# Designing a minibinder for calglandulin

The target is calglandulin from Oxyuranus scutellatus scutellatus.

Target sequence: MAATLTPEQITEYKGIFEMFDEEGNGLVKTDDLESLMSLIGINPTKRDLANMAKDVDKDKKGTFNCDGFLVLMGIYHEKSKNQDEELRAAFKVFDKEHKGYIEWDTLKYVLMNAGEPLNEHEAELMMKEADKDGDGTIDYEEFVAMMTGESFKLTQ

Starting binder sequence: SMEEVVRRKLREVRKAVESGDKERAEKLIAEIDKEFEENPDEASDPFLVTVLRLQAYGYKIELN

Structure prediction before any mutation:
């Protein structure tokens, strides 16, 4: 199901777009996209931001208009919903009791027996990297980091 | 499919690691990362894709 923007969202996004339209000519600098998204409260990854910039400024003119921005926001909301659903579904595969964490023994078994199986050494290295507390569990944040491959800059 | 391409490349990563060819292993991992990046919505089996992503991450740790 494609998500569409509500009238309230359209009004809000138009207002925010106008704040960055310095010349009042219906155009915002593509370089300002990150700041505009941040004002909305959205902080996409570097990869997602680069893709958004390409989509809103396909001719690489350095600017985009409000209609293009509204289309981008509609696409963003649908993609964000699908990604969250995918990550939650994946975590639920391992956390069927909804405890908020995955037992390492459960994850290790799957990694060594499905897909392209890891050997024991590979699985143990992965556990050491992911389970900072050594308590034998992987929480949702640790799981997301493994799934996305992004390095952690949070507390170590 | 994306899943089959990733599975094949992971098998080649293991072979490269076993032969000590770190450069080839790193190239294959980069290709796997590119497959995931370019095909985010093509998963036909979300469980299998989840497992393959985690396995690729495991090889990244082993190489570094």
């Amino acid at each position: 199901m494609a998500a569409t923007l509500t009238p309230e969202q359209i009004t809000e996004y138009k207002g925010i777009f106008e704040m960055f339209d310095e010349e009042g000519n219906g155009l915002v600098k593509t370089d300002d996209l990150e700041s505009l998204m941040s004002l909305i409260g959205i902080n996409p990854t570097k990869r997602d931001l680069a893709n958004m910039a390409k989509d809103v400024d396909k001719d690489k003119k350095g600017t985009f208009n409000c209609d293009g921005f509204l289309v981008l926001m509609g696409i963003y909301h649908e993609k964000s919903k699908n990604q969250d659903e995918e990550l939650r579904a994946a975590f639920k595969v391992f956390d069927k009791e909804h405890k908020g964490y995955i037992e390492w023994d459960t994850l290790k078994y799957v990694l060594m027996n499905a897909g392209e199986p890891l050997n024991e050494h590979e699985a143990e290295l992965m556990m050491k990297e992911a389970d900072k507390d050594g308590d034998g569990t992987i929480d949702y944040e640790e799981f997301v980091a493994m799934m996305t491959g992004e390095s952690f800059k949070l507390t170590q | 499919s994306m899943e089959e391409v990733v599975r094949r490349k992971l098998r080649e990563v293991r072979k490269a690691v076993e032969s000590g060819d770190k450069e080839r292993a790193e190239k294959l991992i980069a290709e796997i990362d590119k497959e995931f990046e370019e095909n985010p919505d093509e998963a036909s089996d979300p469980f299998l894709v989840t497992v393959l992503r985690l396995q690729a991450y495991g090889y990244k740790i082993e190489l570094n």

All structures and binding effects described here are computed predictions, not laboratory measurements.

## p.Glu37Lys+p.Pro40Ser+p.Gln55Lys

Q: Is p.Glu37Lys+p.Pro40Ser+p.Gln55Lys harmful or helpful to the binder?

A: Harmful, the prediction says, so the starting design remains the template, the best design so far. In it, binder Gln55 hydrogen-bonds to the backbone of target Leu111, Ala114 and Glu116, while binder Glu37 rests against target Arg47. The candidate has no reliable pose. Lysine cannot both donate and accept hydrogen bonds as glutamine does, which may contribute.

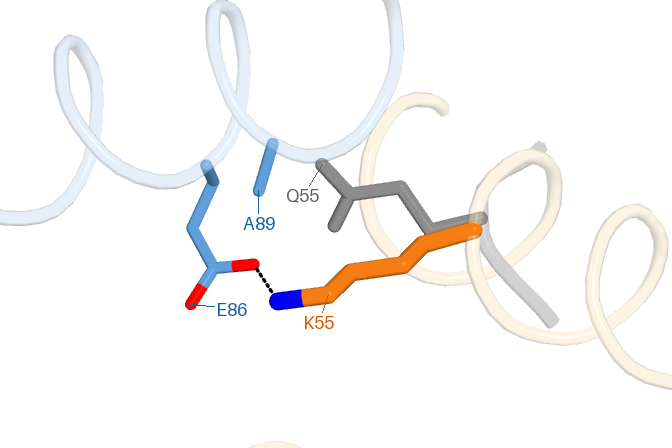
The p.Gln55Lys swap with target Glu86 and Ala89, the old binder laid onto the new pose (old side chain gray, new orange, target blue). Each close-up shows one of several predicted models, with close polar atoms joined by dashes; the description keeps to bonds found in a majority of the models.

## p.Arg7Asn+p.Tyr59Thr+p.Glu62His

Q: Compare p.Arg7Asn+p.Tyr59Thr+p.Glu62His with the template: which is predicted to bind more tightly?

A: Neither; they look equivalent, and the template stays. The binder loses Arg7's salt bridge to target Glu116, Tyr59's packing against target Leu118 and Glu122, and Arg14's hydrogen bond to target Pro117. Removing binder Glu62's negative charge from beside target Glu122 may offset these losses.

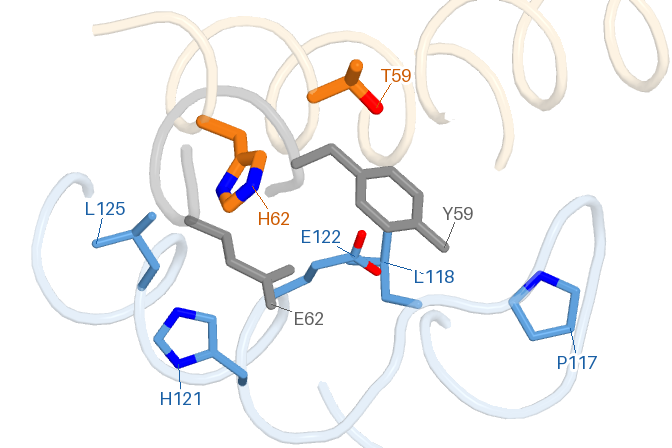
The p.Glu62His+p.Tyr59Thr swaps with target Leu118, His121, Glu122 and Leu125.

## p.Glu37Trp+p.Val51Phe+p.Ile61Asn

Q: So if I introduce p.Glu37Trp+p.Val51Phe+p.Ile61Asn, does predicted binding go down?

A: Yes, it drops, and the template stays. Binder Val51 normally sits against target Ala114, and binder Ile61 against target Leu125, Met126 and Glu129. Phenylalanine may crowd the first spot and polar asparagine may suit the second poorly, but the candidate's placement is too uncertain to tell.

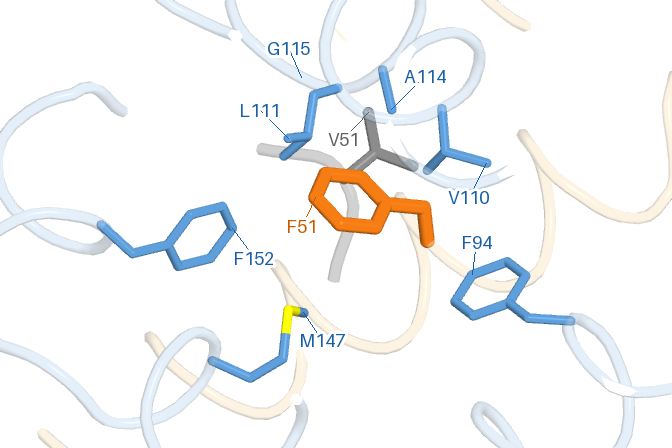
The p.Val51Phe swap with target Phe94, Val110, Leu111 and Ala114.

## p.Leu10Lys+p.Glu37Gln+p.Gln55Ile

Q: Tell me plainly, does p.Leu10Lys+p.Glu37Gln+p.Gln55Ile help or harm binding?

A: It harms predicted binding and is dropped. Binder Leu10 and Gln55 both lie against target Glu116 in the template, whereas no dependable complex emerges here. Isoleucine's side chain cannot hydrogen-bond to the target backbone, a plausible cost.

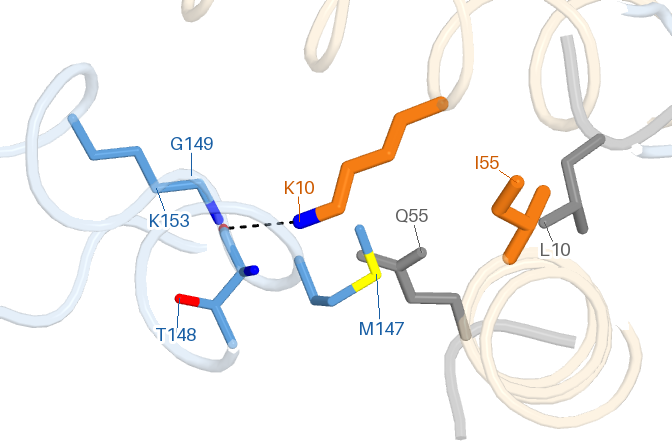
The p.Gln55Ile+p.Leu10Lys swaps with target Met147, Thr148 and Lys153, the old binder overlaid on the new pose.

## p.Arg7Gln+p.Lys9Leu+p.Phe47Ile

Q: Is p.Arg7Gln+p.Lys9Leu+p.Phe47Ile harmful or helpful?

A: Slightly helpful, by prediction, and this candidate becomes the template. Binder Gln7 touches target Glu116 without the old salt bridge, and binder Leu9 makes no lasting contact. Binder Ile47 keeps phenylalanine's contact with target Val93 but loses Val110. These contacts do not explain the small gain.

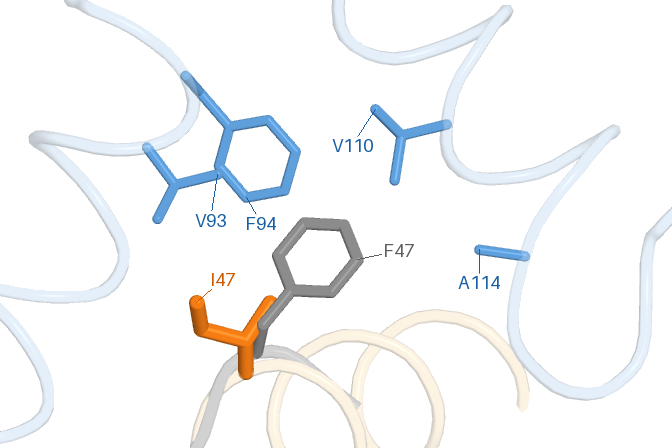
The p.Phe47Ile swap with target Val93, Phe94 and Val110.

## p.Leu48His+p.Val51Leu+p.Ile61Met

Q: Which is expected to bind more tightly, p.Leu48His+p.Val51Leu+p.Ile61Met or the template?

A: The template, by far, so it stays. Its Leu48 grazes target Gly115, its Val51 meets target Ala114, and its Ile61 meets target Met126 and Glu129. The candidate cannot be placed reliably. Two swaps remain hydrophobic, so their shape, or histidine's polarity, may be responsible.

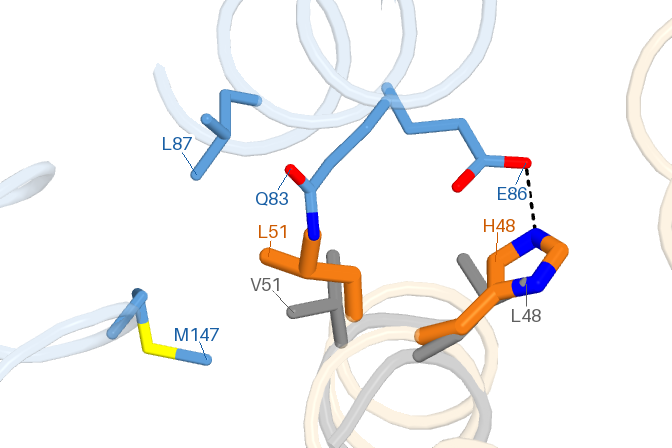
The p.Val51Leu+p.Leu48His swaps with target Glu86, Leu87 and Met147, the old binder overlaid on the new pose.

## p.Leu10Tyr+p.Arg14Tyr+p.Tyr59Asn

Q: If I introduce p.Leu10Tyr+p.Arg14Tyr+p.Tyr59Asn, does modelled binding go down?

A: Yes, steeply, and the template stays. Binder Arg14 had hydrogen-bonded to the backbone of target Pro117 and paired with target Glu122. Tyrosine lacks that positive charge, while asparagine offers less surface than binder Tyr59 laid against target Leu118. Either could explain why no convincing pose appears.

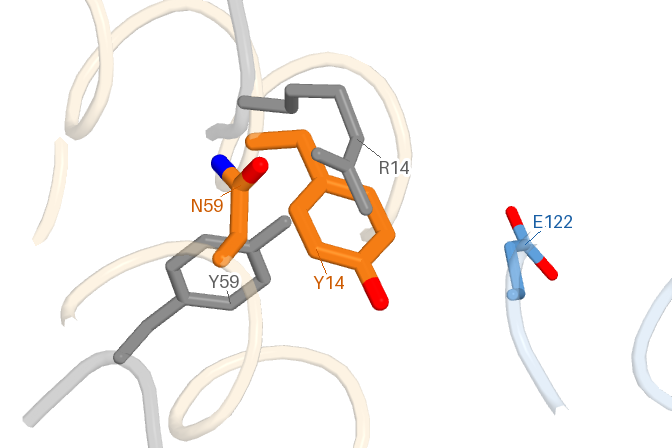
The p.Arg14Tyr+p.Tyr59Asn swaps with target Glu122, the old binder overlaid on the new pose.

## p.Gln7Met+p.Tyr59Met+p.Glu62Gln

Q: Plainly, does p.Gln7Met+p.Tyr59Met+p.Glu62Gln help or harm?

A: It helps predicted binding and becomes the template. Binder Gln62 packs against target Glu122, probably relieving the repulsion between two glutamates. Binder Met59 keeps target Glu122 but loses Leu118, and binder position 7 shifts from target Glu116 to Gly115. Binder Arg14 also gains a salt bridge to target Glu116. No single swap can take the credit.

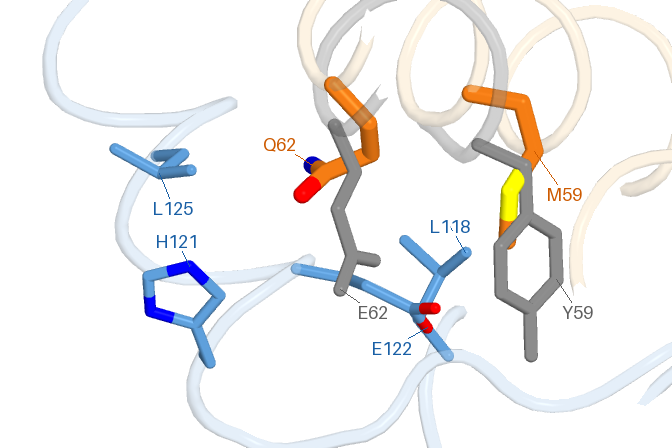
The p.Glu62Gln+p.Tyr59Met swaps with target Leu118, Glu122 and Leu125.

## p.Met7Tyr+p.Arg53Leu+p.Tyr57Arg

Q: Is p.Met7Tyr+p.Arg53Leu+p.Tyr57Arg harmful or helpful?

A: Harmful, as computed, so the template stays. Binder Arg57 trades tyrosine's packing on target Met126 and Met146 for hydrogen bonds to the backbone of target Met147 and Thr148. Binder Leu53 still touches target Met147. Binder Tyr7 settles against target Glu116, which loses its salt bridges to binder Arg11 and Arg14. The new contacts seem not to repay these losses.

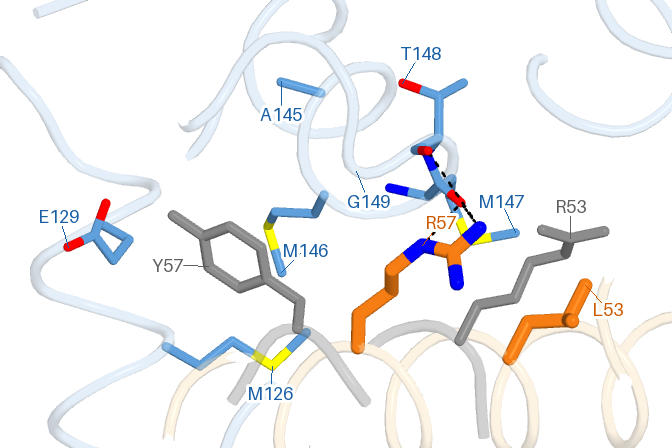
The p.Tyr57Arg+p.Arg53Leu swaps with target Met126, Met146, Met147 and Thr148.

## p.Lys34Arg+p.Arg53Lys+p.Gly58Ala+p.Met59Tyr

Q: Compare p.Lys34Arg+p.Arg53Lys+p.Gly58Ala+p.Met59Tyr with the template: which has tighter predicted binding?

A: Neither; they look alike, and the template stays. Binder Ala58 reaches target Leu118 and Met126, binder Tyr59 hydrogen-bonds to target Glu122, and binder Lys53 pairs with target Glu86. However, binder Arg34 sits near the similarly positive target Arg47, and binder Arg14 loses its bridge to target Glu116. Gains and losses may cancel.

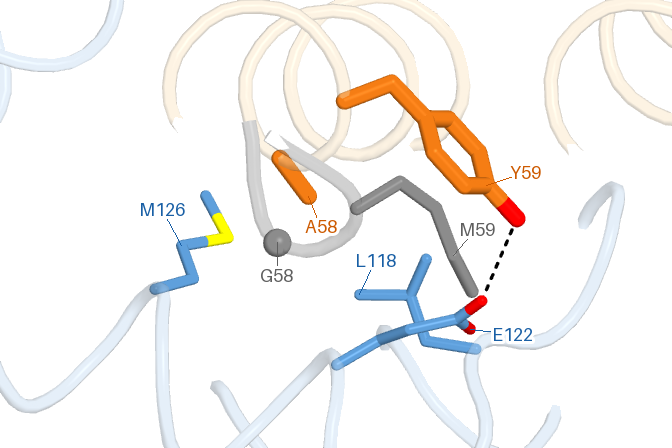
The p.Met59Tyr+p.Gly58Ala swaps with target Leu118, Glu122 and Met126.

## p.Asp33Gln+p.Thr50Trp+p.Lys60Leu+p.Gln62Val

Q: So with p.Asp33Gln+p.Thr50Trp+p.Lys60Leu+p.Gln62Val, does predicted binding go down?

A: Yes, it falls, and the template stays. Binder Trp50 adds target Glu86 and Leu87 to threonine's contacts, while binder Gln33 and Leu60 reach target Phe152 and Leu154. Yet binder Leu54 loses target Phe143, and binder Arg14 loses its bridge to target Glu116. Added bulk may unsettle the central fit.

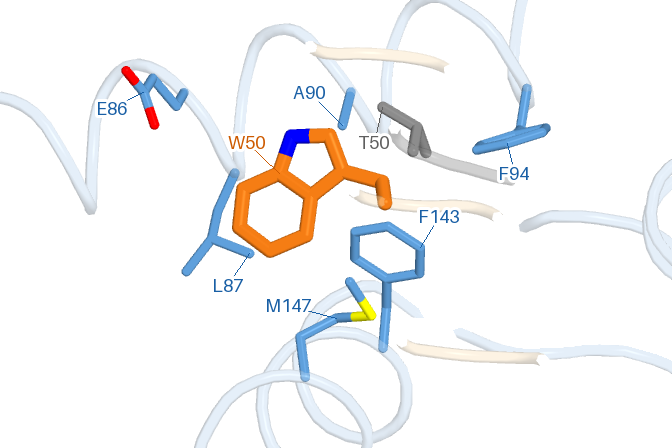
The p.Thr50Trp swap with target Glu86, Leu87, Ala90 and Met147.

## p.Ala30Tyr+p.Tyr57Phe+p.Gln62Ile

Q: Tell me plainly, does p.Ala30Tyr+p.Tyr57Phe+p.Gln62Ile help or harm?

A: It harms modelled binding and is set aside. Binder Tyr30 gains a hydrogen bond to target Arg47, and binder Phe57 and Ile62 keep their predecessors' partners. The cost may lie elsewhere: binder Leu54 again loses target Phe143, and binder Arg14 its bridge to target Glu116.

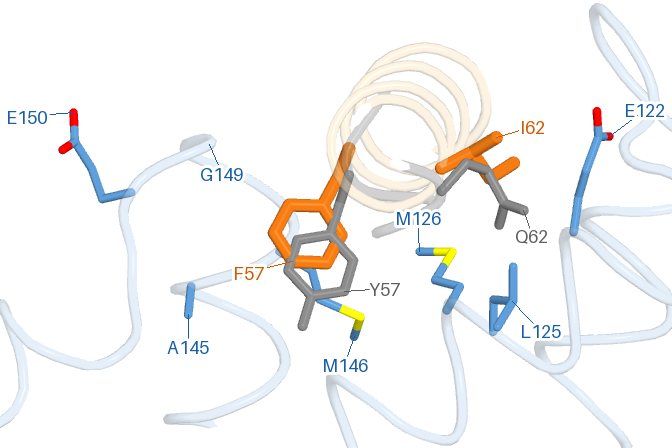
The p.Tyr57Phe+p.Gln62Ile swaps with target Glu122, Met126 and Met146.

## p.Glu12Gln+p.Val51Ile+p.Arg53Lys+p.Asn64Gln

Q: Is p.Glu12Gln+p.Val51Ile+p.Arg53Lys+p.Asn64Gln harmful or helpful?

A: Helpful, the prediction suggests, and it becomes the template. Binder Ile51 keeps valine's branching near the backbone and adds one carbon, reaching target Val110 as well as Ala114. Binder Lys53 retains target Met147, while binder Gln12 and Gln64 make little or no contact. Isoleucine is a plausible contributor, though it is not tested alone.

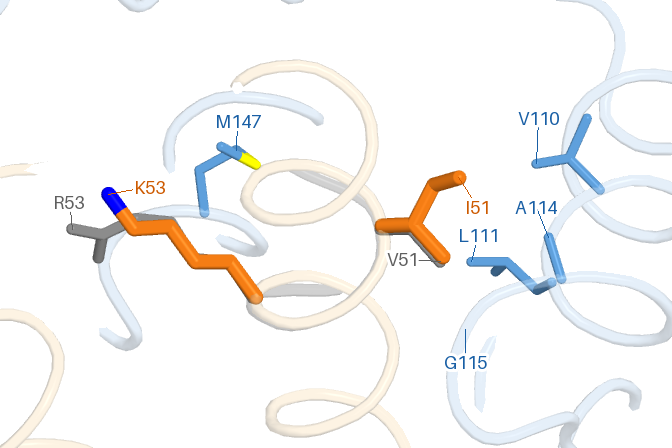
The p.Val51Ile+p.Arg53Lys swaps with target Val110, Ala114 and Met147.

## p.Met7Asn+p.Arg11Asn+p.Leu48Thr+p.Thr50Tyr

Q: Which is predicted to bind more tightly, p.Met7Asn+p.Arg11Asn+p.Leu48Thr+p.Thr50Tyr or the template?

A: The template, by a wide margin, and it stays. Neutral asparagine cannot replace binder Arg11's salt bridge to target Glu116, and tyrosine may be too large where binder Thr50 meets target Ala90 and Met147. Without a trustworthy pose, both explanations are tentative.

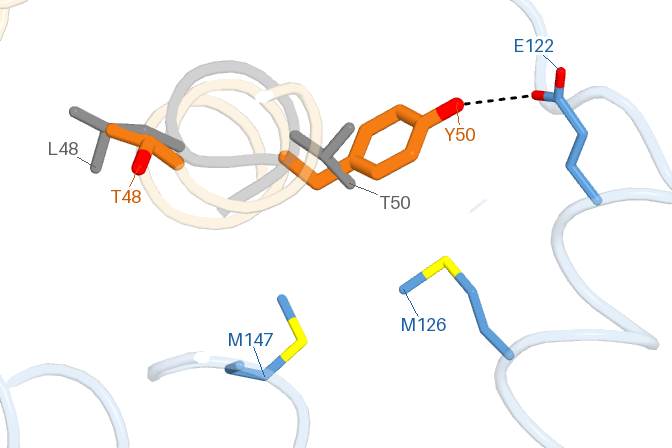
The p.Thr50Tyr+p.Leu48Thr swaps with target Glu122, Met126 and Met147, the old binder overlaid on the new pose.

## p.Lys34Arg+p.Gly58Ala+p.Ile61Val

Q: If I introduce p.Lys34Arg+p.Gly58Ala+p.Ile61Val, does computed binding go down?

A: Yes, sharply, and the template stays. Its Lys34 has no lasting partner, its Gly58 grazes target Met126, and its Ile61 lies against target Leu125 and Glu129. The candidate's docking is uncertain, and the old contacts do not explain why such modest swaps cost so much.

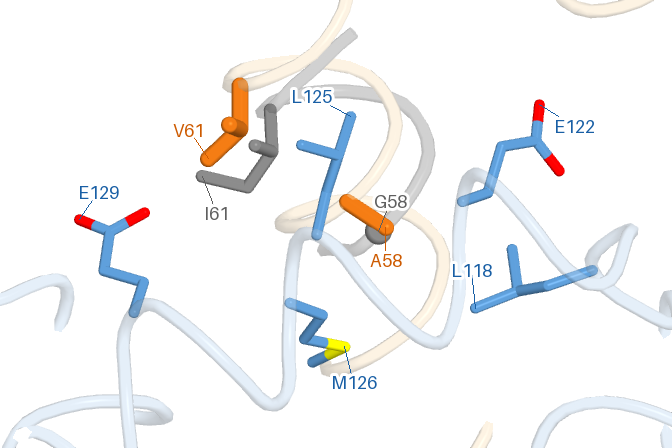
The p.Ile61Val+p.Gly58Ala swaps with target Leu118, Leu125, Met126 and Glu129.

## p.Thr50Leu+p.Ile51Asp+p.Gln55Leu+p.Met59Lys

Q: In plain terms, does p.Thr50Leu+p.Ile51Asp+p.Gln55Leu+p.Met59Lys help or harm?

A: It greatly harms predicted binding and is discarded. No credible arrangement emerges. Aspartate puts a charge where binder Ile51 met the nonpolar target Val110 and Ala114, and leucine lacks the amide with which binder Gln55 held the target backbone. Both probably hurt.

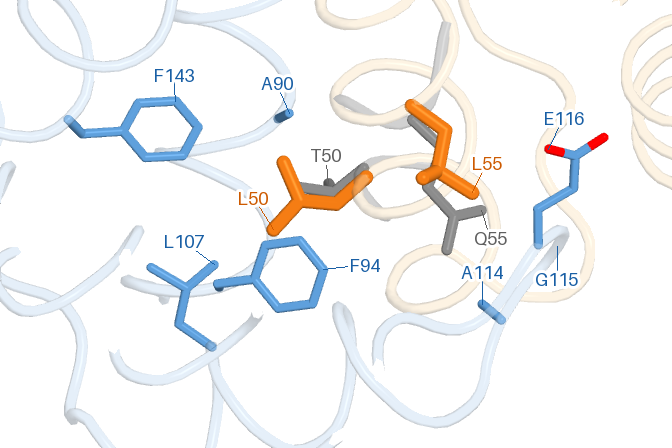
The p.Gln55Leu+p.Thr50Leu swaps with target Ala90, Ala114 and Glu116, the old binder overlaid on the new pose.

## p.Ile47Leu+p.Gly58Ala+p.Ile61Val

Q: Is p.Ile47Leu+p.Gly58Ala+p.Ile61Val harmful or helpful?

A: Helpful, as modelled, and it becomes the template. Binder position 47 moves from target Val93 to Phe94. Binder Ala58 sets a methyl group against target Leu118 and Met126, and alanine generally steadies a helix better than glycine. Binder Val61 retains target Leu125 and Glu129.

The same two swaps at 58 and 61 fare far worse alongside p.Lys34Arg, so the accompanying swap matters. Leu47 may help, Arg34 may hurt in that setting, or both.

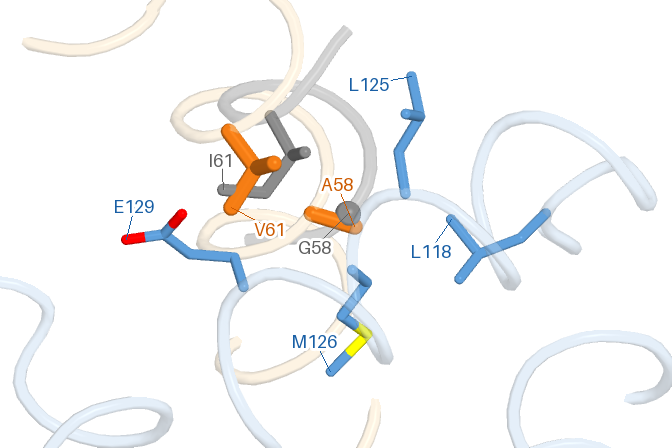
The p.Ile61Val+p.Gly58Ala swaps with target Leu118, Leu125, Met126 and Glu129.

## p.Met7Gln+p.Lys34Glu+p.Glu42Asp+p.Gln64Asn

Q: Compare p.Met7Gln+p.Lys34Glu+p.Glu42Asp+p.Gln64Asn with the template: which is expected to bind more tightly?

A: The template, by far, so it stays. Its Met7 rests on target Gly115, while the other three positions hardly meet the target, if at all. The candidate finds no dependable pose, which these contacts do not explain, especially as earlier templates carry Gln7 and Asn64.

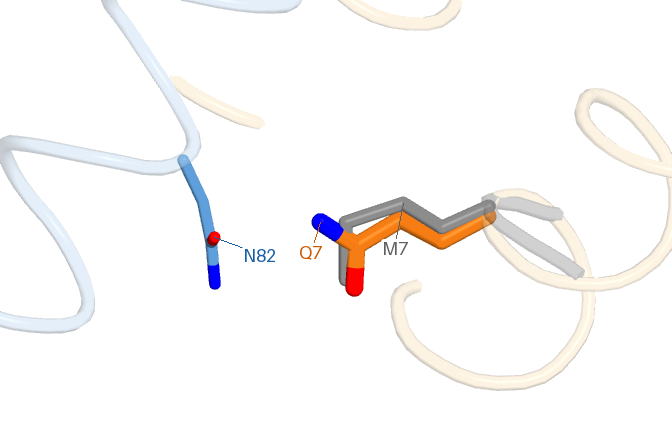
The p.Met7Gln swap with target Asn82, the old binder overlaid on the new pose.

## What calglandulin wants from a binder

The best design is the p.Ile47Leu+p.Gly58Ala+p.Ile61Val candidate, which also inherits Met7, Leu9, Gln12, Ile51, Lys53, Met59, Gln62 and Gln64. It is predicted to bind far better than the start, with moderate confidence in its interface.

Final binder sequence: SMEEVVMRLLRQVRKAVESGDKERAEKLIAEIDKEFEENPDEASDPLLVTILKLQAYAMKVQLQ

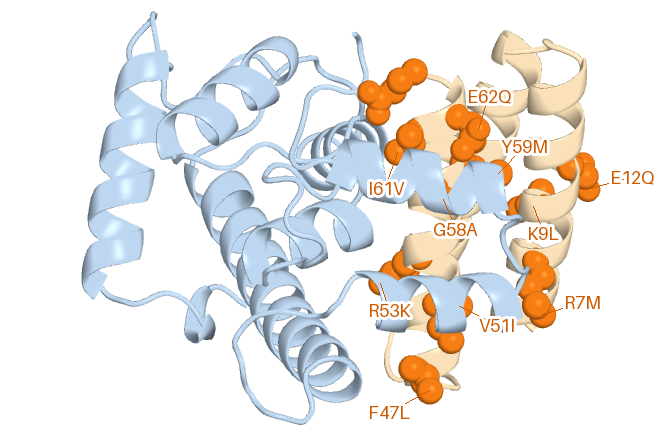
The final complex, with the target pale blue, the binder pale orange and side chains that differ from the start as orange spheres.

The predictions favor a largely hydrophobic face on the binder's third helix. Binder Leu54 sits among target Leu111, Met126, Phe143, Met146 and Met147, beside binder Gln55, whose amide bonds to the target backbone. Around them, the favored binder has leucine at 47, compact threonine at 50, branched isoleucine at 51, tyrosine at 57, and alanine and valine at 58 and 61.

They also favor answering the target's charges: binder Arg11 and Arg14 pair with target Glu116, binder Arg14 and neutral Gln62 meet target Glu122, and binder Glu37 pairs with target Arg47.

The predictions disfavor candidates that replace binder Gln55 or those arginines, enlarge position 50, or put phenylalanine, leucine or aspartate at 51. Extra peripheral contacts do not appear to compensate for lost central ones. Because swaps always come in groups, each single-position preference remains an inference.